Q: What chemical problem does this site on the archaeal polymerase nucleotidyl transferase domain-containing protein pose?

A: Its largely helical surface sets hydrophobic isoleucines among arginines, lysines and a glutamate, so a binder has to cover nonpolar patches while accommodating both kinds of charge. All structures and outcomes here are computed predictions, with no assay behind them.

Q: These are the sequences.

Target: MKPEDKIYRSYFESKKNSLYFNQIKELSKLSDSSLTNTLNKLLKDNIVTQEKTKSNTFYKLKDKKIFALKFSEIAIQTFNNLNIGVRAPLRNFLRNIPKEIYTIVLFGSTSKKEEQKGSDIDILIISNKKADLTANKKEAEITSKHPLSLFQATIEQFIQNKDDVIIQSRKIGFPIYKEQNFYEVILDEY

Starting minibinder, the first template: MTREERRRRIRGMTKEEREEEIKFYQELLDEILQALRQSDDEEEQKDIWKLYKKVDRLKEEVK

In silico complex, binder last:
């Protein structure tokens, strides 16, 4: 894993747009010299900006397009690390998704690899048009020990972030379909 | 999905759609085999093998 990818992951995992040097060091596991050199590259390329206080230097996310791309790559890696009993049904579920679906978010215990027997696979579907995904759910459930629990919301509801399911999905979940659309919303708020 | 609903969907597929479906299932079977090889727990291995057999049956139904 490249040093810069460890820095992107630090922002991904912390869910903060601004981190100081020692926070990035702890999250990235980089040496002082590797971290310094890599942050200087990101500063030079305008991917992050520097904010200095009397006691700390903060590195703030600046290039939202690059971070959305990198976060999407991390979400794909996170999906690939799910337990196969969750990953396989989800690959079936994600077949033939209607194009009007804006993004799909996996959340709950399965998104954290903490599922137990009888846990649901919790899925939030974001679309302005109501979509009927019953066939996708039934197909996925043929190969799943976990019931799929589908929630649906509009893009506006997702942006407003007032519904408990949406709050949980944004807090502990990650996108599994059109991942860049999810991060466009998240990063626009930074 | 009932077995009859699935059989109707399969009968309605073009040759190209069948080939894409078979390819999808083959790729999924490859992932399941990787998970089986990486597992060191006997109960987990039994569960993964059951999953493999289910997906293999779904692939064979498309042929």

How does the binder fare with phenylalanine in place of Tyr25, tryptophan in place of Leu28 and tyrosine in place of Glu31?

A: The variant is a far poorer predicted binder. In the template, Tyr25 hydrogen-bonds to target Glu139, Leu28 rests against target Ala88 and Arg91, and Glu31 forms salt bridges with target Arg87 and Arg91. The variant cannot be placed reliably, so crowding and lost polar bonds are only possible causes.

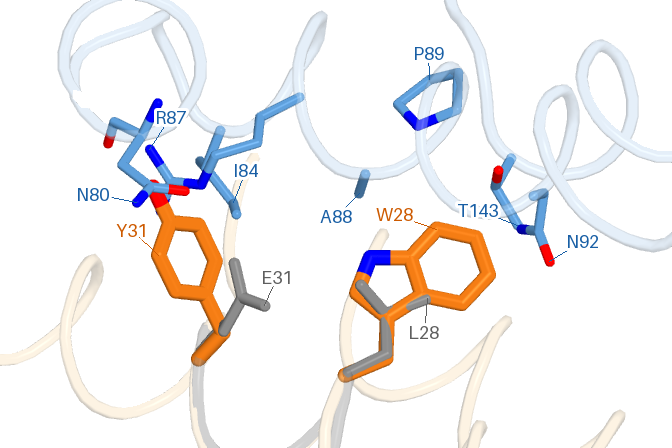
Tyrosine in place of Glu31 and tryptophan in place of Leu28, overlaid on the template's pose near target Ile84, Arg87 and Ala88, with old side chains gray, new ones orange and target residues blue. Dashes in these pictures mark polar contacts in a single prediction; the text follows the consensus of the predictions, so the two can differ.

Q: What about threonine in place of Glu21?

A: It is predicted to boost binding, and becomes the template. Glu21 pairs with target Arg95 but also lies near the negative target Glu139. Threonine hydrogen-bonds to Arg95 and nestles against it, probably keeping a useful contact without the repulsion.

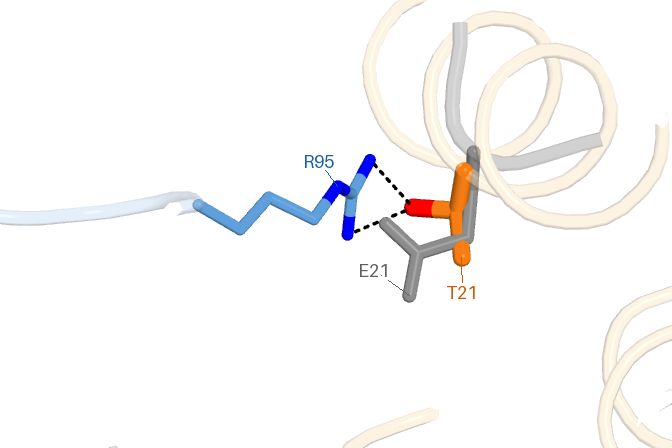
Threonine in place of Glu21, beside target Arg95.

Q: And tyrosine in place of Ile48?

A: That is predicted to be very damaging. Either side chain touches target Ile84, but with tyrosine the binder's Leu28, Leu51 and Val55 lose packing contacts, despite a new salt bridge from its Glu27 to target Arg91. The ring may wedge the surfaces apart.

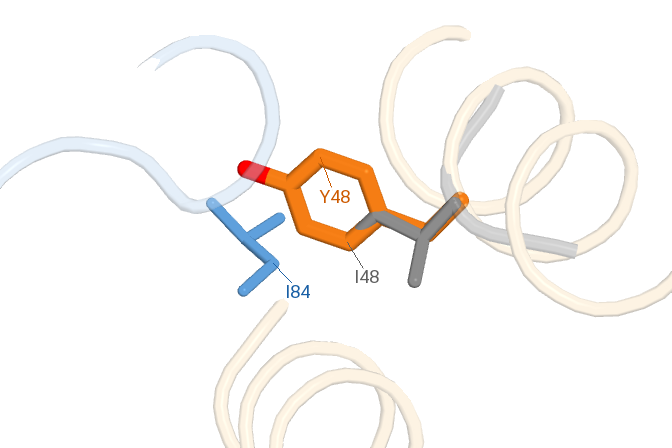
Tyrosine in place of Ile48, beside target Ile84.

Q: Suppose alanine goes in place of Phe24, serine in place of Glu31 and isoleucine in place of Ala35?

A: The result is far inferior by the score. Phe24 lies across target Arg91, Asn92 and Arg95, Glu31 pairs with target arginines, and Ala35 meets target Ile84. The variant docks differently, with none of the replacements in lasting contact, and their effects cannot be separated.

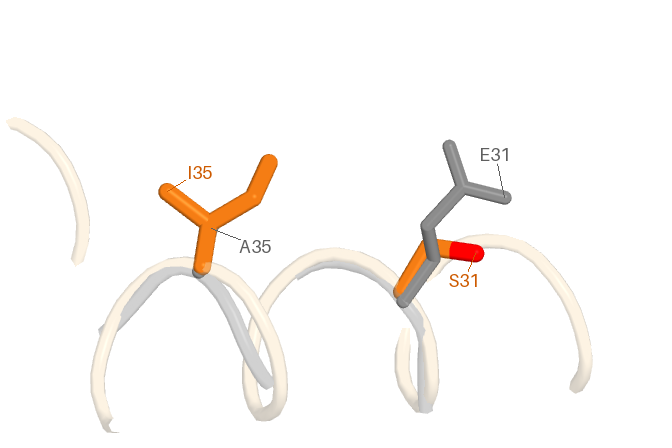
Serine in place of Glu31 and isoleucine in place of Ala35, with the old binder overlaid on the new pose.

Q: What happens with phenylalanine in place of both Arg6 and Asp47, histidine in place of Tyr25 and glutamate in place of Leu51?

A: This set is predicted to diminish binding greatly, and yields no trustworthy pose. It removes salt bridges from Arg6 to target Glu139 and from Asp47 to target Lys145, and alters Tyr25, another partner of Glu139. It also puts a charge where Leu51 covers target Ile84 and Thr143, which could be costly.

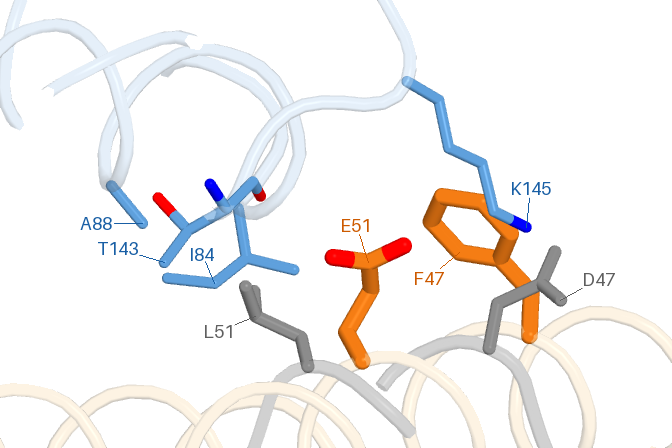
Glutamate in place of Leu51 and phenylalanine in place of Asp47, with target Ile84, Ala88, Thr143 and Lys145.

Q: How about arginine in place of Glu20?

A: It is predicted to be tolerated, with no clear gain, so the template stays. The backbone hydrogen bond from Glu20 to target Arg95 disappears, as does the packing of binder Thr21 there. Both seem dispensable.

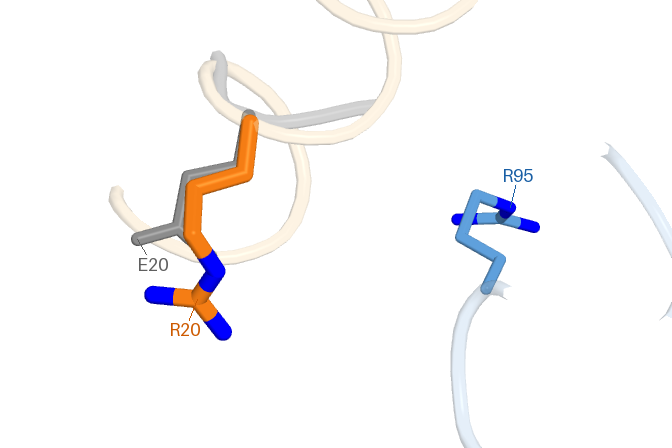
Arginine in place of Glu20, near target Arg95.

Q: Phenylalanine in place of Ala35, on the second helix?

A: Predicted binding drops sharply. The ring touches target Ile84, as alanine does, but binder Ile48 loses that residue and binder Leu28 loses target Arg91. There is probably too little room.

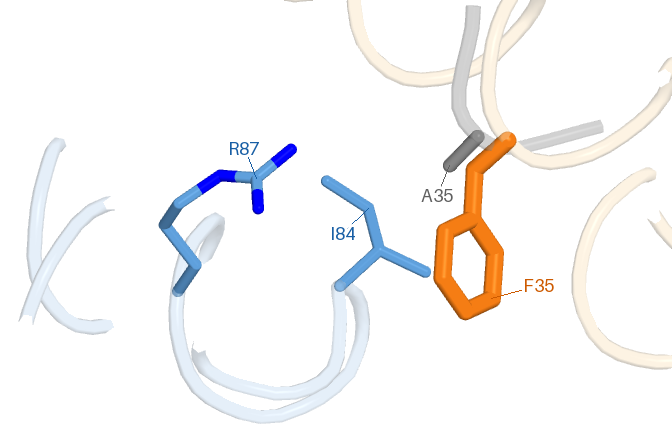
Phenylalanine in place of Ala35, near target Ile84 and Arg87.

Q: And alanine in place of Leu51, on the third?

A: This makes a much poorer predicted binder. Leucine spans target Ile84 and Thr143, while alanine reaches neither. Binder Lys54 now touches Thr143, but apparently cannot make up for the missing hydrophobic bulk.

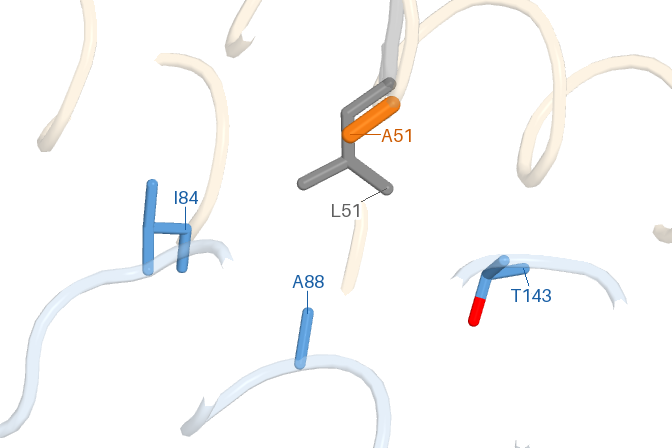
Alanine in place of Leu51, with target Ile84, Ala88 and Thr143.

Q: What comes of lysine in place of both Arg9 and Arg37, with glutamine in place of Lys63?

A: The variant is superior by the score, and all its changes carry forward. Lys9 keeps the salt bridge to target Glu139, and positions 37 and 63 stay off the interface. Binder Lys54 gains a hydrogen bond to the backbone of target Ile142, while binder Met1 and Val55 lose some packing. These contacts do not clearly explain the gain.

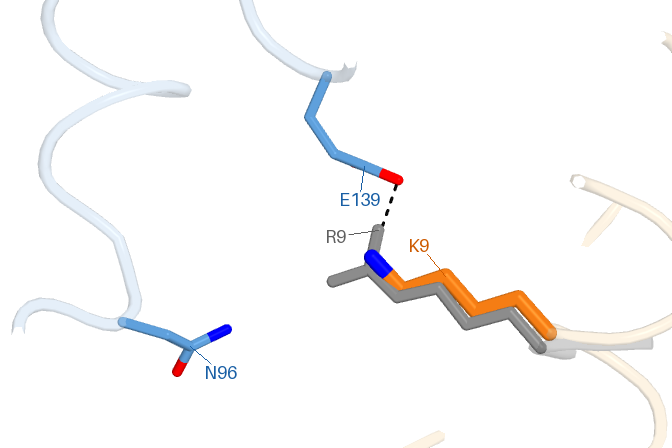
Lysine in place of Arg9, with target Asn96 and Glu139.

Q: How does glutamate do in place of Phe24?

A: It is predicted to be severely damaging. Glutamate forms a salt bridge with target Arg95 but gives up the ring's contact with target Arg91 and Asn92, and neighboring contacts rearrange. Broad coverage of these side chains seems worth more than a charge pair.

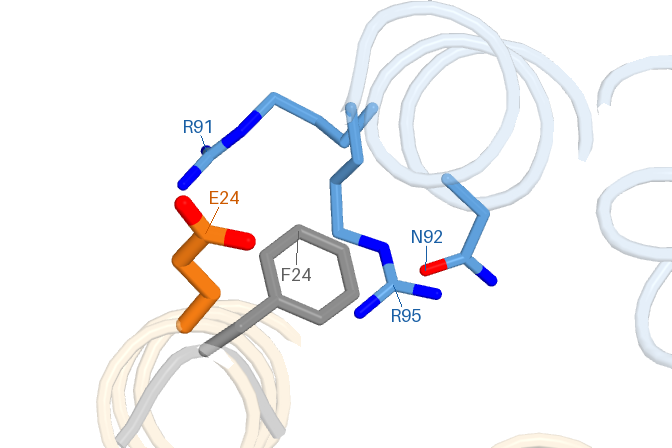
Glutamate in place of Phe24, with target Arg91, Asn92 and Arg95.

Q: And glutamate in place of Asp47?

A: The two designs are about level by the score, so aspartate stays. Either acid pairs with target Lys145, whose flexible side chain can presumably accommodate both lengths.

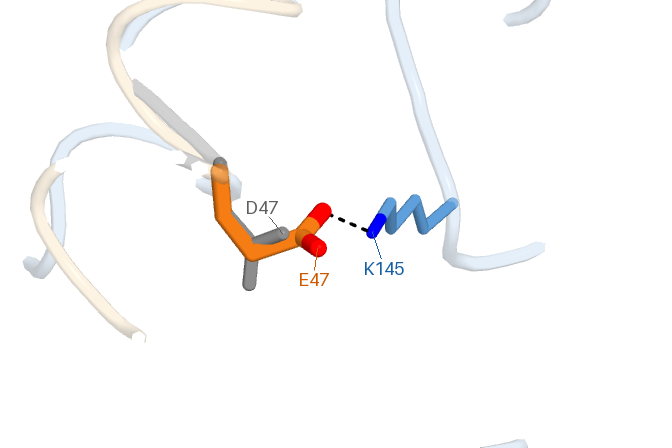
Glutamate in place of Asp47, beside target Lys145.

Q: Consider leucine in place of Met1, tyrosine in place of Arg6, alanine in place of Glu31 and glutamine in place of Asp47.

A: Together they are predicted to diminish binding steeply. The binder takes a different pose, losing the contact of Met1 with target Ile142, the slight touch of Arg6, and the salt bridges of Glu31 and Asp47. Removing those acids may matter, but neither change is isolated.

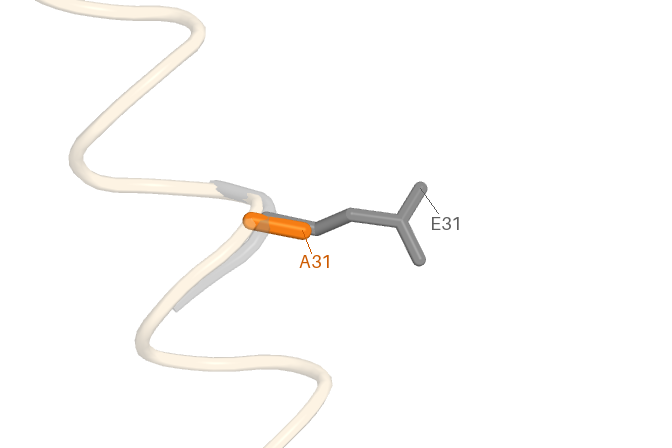
Alanine in place of Glu31, with the old binder overlaid on the new pose.

Q: What of glutamate in place of Thr21, lysine in place of Tyr25 and phenylalanine in place of Leu58?

A: This is a poorer predicted binder. Glu21 regains its salt bridge to target Arg95, but undoes an earlier favorable change. Where Tyr25 grazes target Glu139, lysine brings a positive charge near Arg95. Phe58 extends leucine's contact with target Ile142 to Thr143, so the charges are plausible, though unproven, causes.

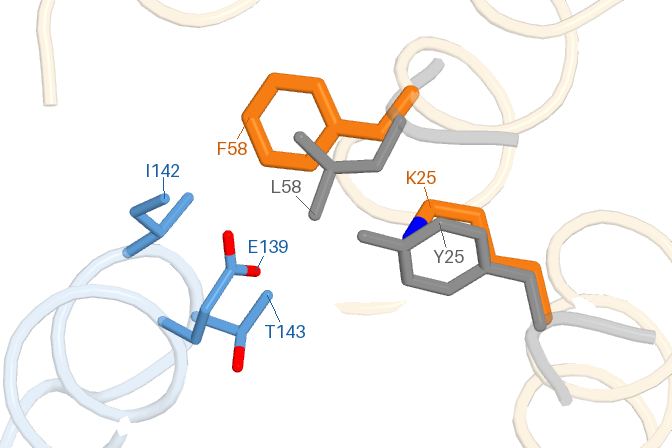
Phenylalanine in place of Leu58 and lysine in place of Tyr25, with target Glu139, Ile142 and Thr143.

Q: And phenylalanine in place of Arg6, arginine in place of Glu20, aspartate in place of Glu61 and alanine in place of Val62?

A: The combination is predicted to be roughly neutral, leaving the template as it is. Phe6 settles against target Glu139 and Ile142, which arginine only brushes, and the other replacements make no lasting contact. Binder Tyr25 gains a hydrogen bond to target Asn92 while binder Lys54 loses its own, so gains and losses may cancel.

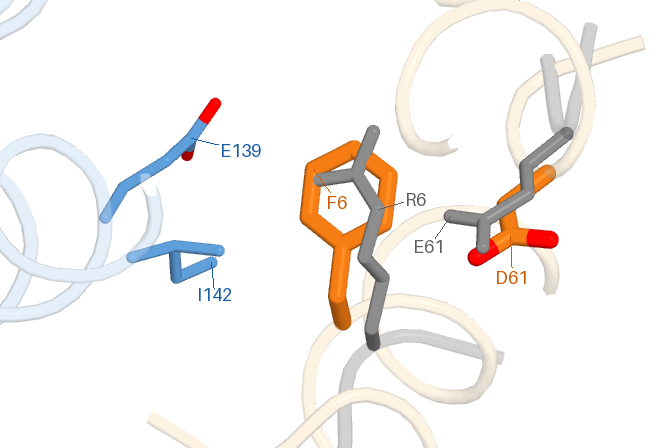
Phenylalanine in place of Arg6 and aspartate in place of Glu61, with target Glu139 and Ile142.

Q: What about phenylalanine in place of both Arg3 and Arg6, alanine in place of Ile10 and tyrosine in place of Met13?

A: These changes are predicted to be advantageous, and form the new template. Phe3, unlike the arginine, reaches target Ile142, and Phe6 covers both that residue and Glu139. Tyr13 skims target Arg95 and Glu139, while position 10 stays clear. Fuller burial of Ile142 may help, but no change can be credited alone, and Phe6 also appears in the preceding neutral variant.

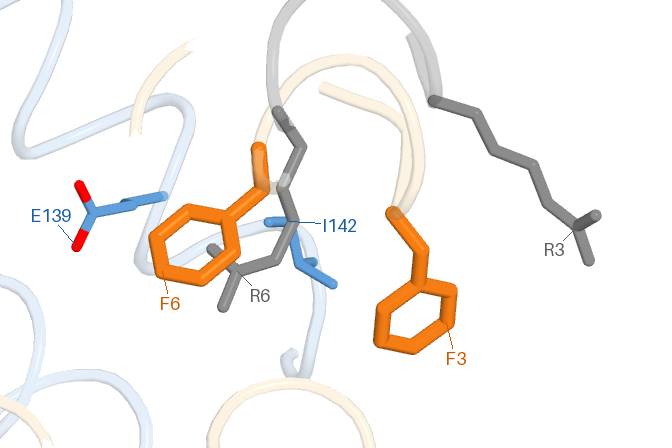
Phenylalanine in place of both Arg3 and Arg6, with target Glu139 and Ile142.

Q: And valine in place of Phe3, alanine in place of Lys9, isoleucine in place of Val55 and arginine in place of Leu58?

A: By the score, this variant is far inferior. Ile55 keeps valine's contact with target Thr143, and Arg58 replaces Lys9 as the salt-bridge partner of target Glu139. However, binder positions 1, 3 and 58 all stop covering target Ile142, which may account for the decline.

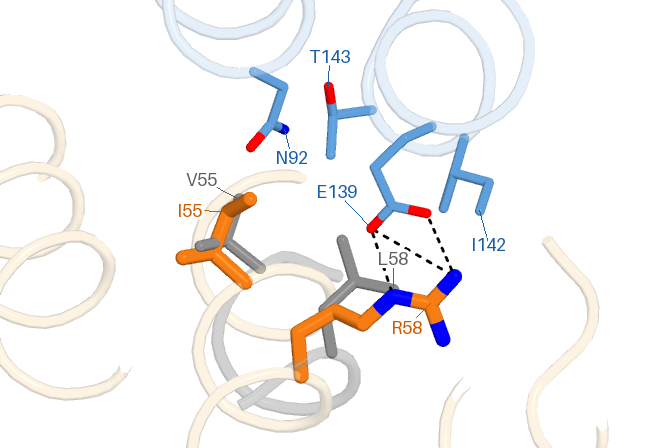
Arginine in place of Leu58 and isoleucine in place of Val55, with target Glu139, Ile142 and Thr143.

Q: Which design is best overall?

A: It is the template carrying Phe3, Phe6, Lys9, Ala10, Tyr13, Thr21, Lys37 and Gln63. It is a far better predicted binder than the starting design, with a confidently modelled interface.

Final sequence: MTFEEFRRKARGYTKEEREETIKFYQELLDEILQALKQSDDEEEQKDIWKLYKKVDRLKEEVQ

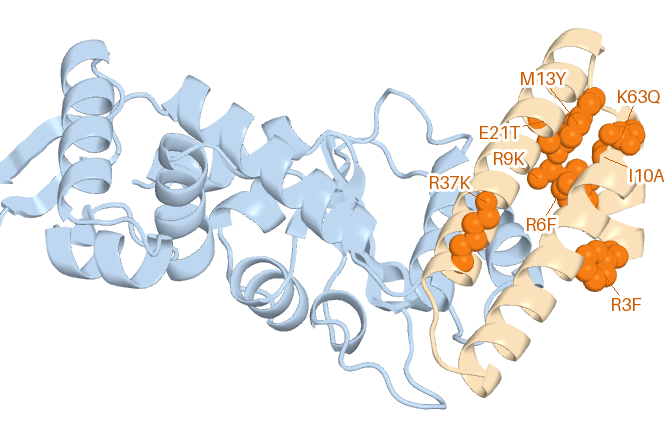
The final complex, with the target pale blue, the binder pale orange and side chains that differ from the start as orange spheres.

Q: What does this target want from a binder?

A: The predictions favor closely fitted hydrophobic side chains around target Ile84, supplied by binder Ile32, Ala35, Ile48 and Leu51, with Leu28 nearby on target Ala88. They also favor the ring of binder Phe24 across target Arg91, Asn92 and Arg95, and neutral threonine at binder position 21.

Evidence from combined changes, which is less certain, favors covering target Ile142 with binder Met1, Phe3, Phe6 and Leu58. It also supports keeping binder Glu31 opposite target Arg87 and Arg91, an acid at position 47 opposite target Lys145, and Lys9 opposite target Glu139.

On these predictions, a binder should avoid aromatic rings at positions 35 and 48, a side chain as small as alanine at 51, and glutamate at 21 or 24, even though it forms a salt bridge at either position.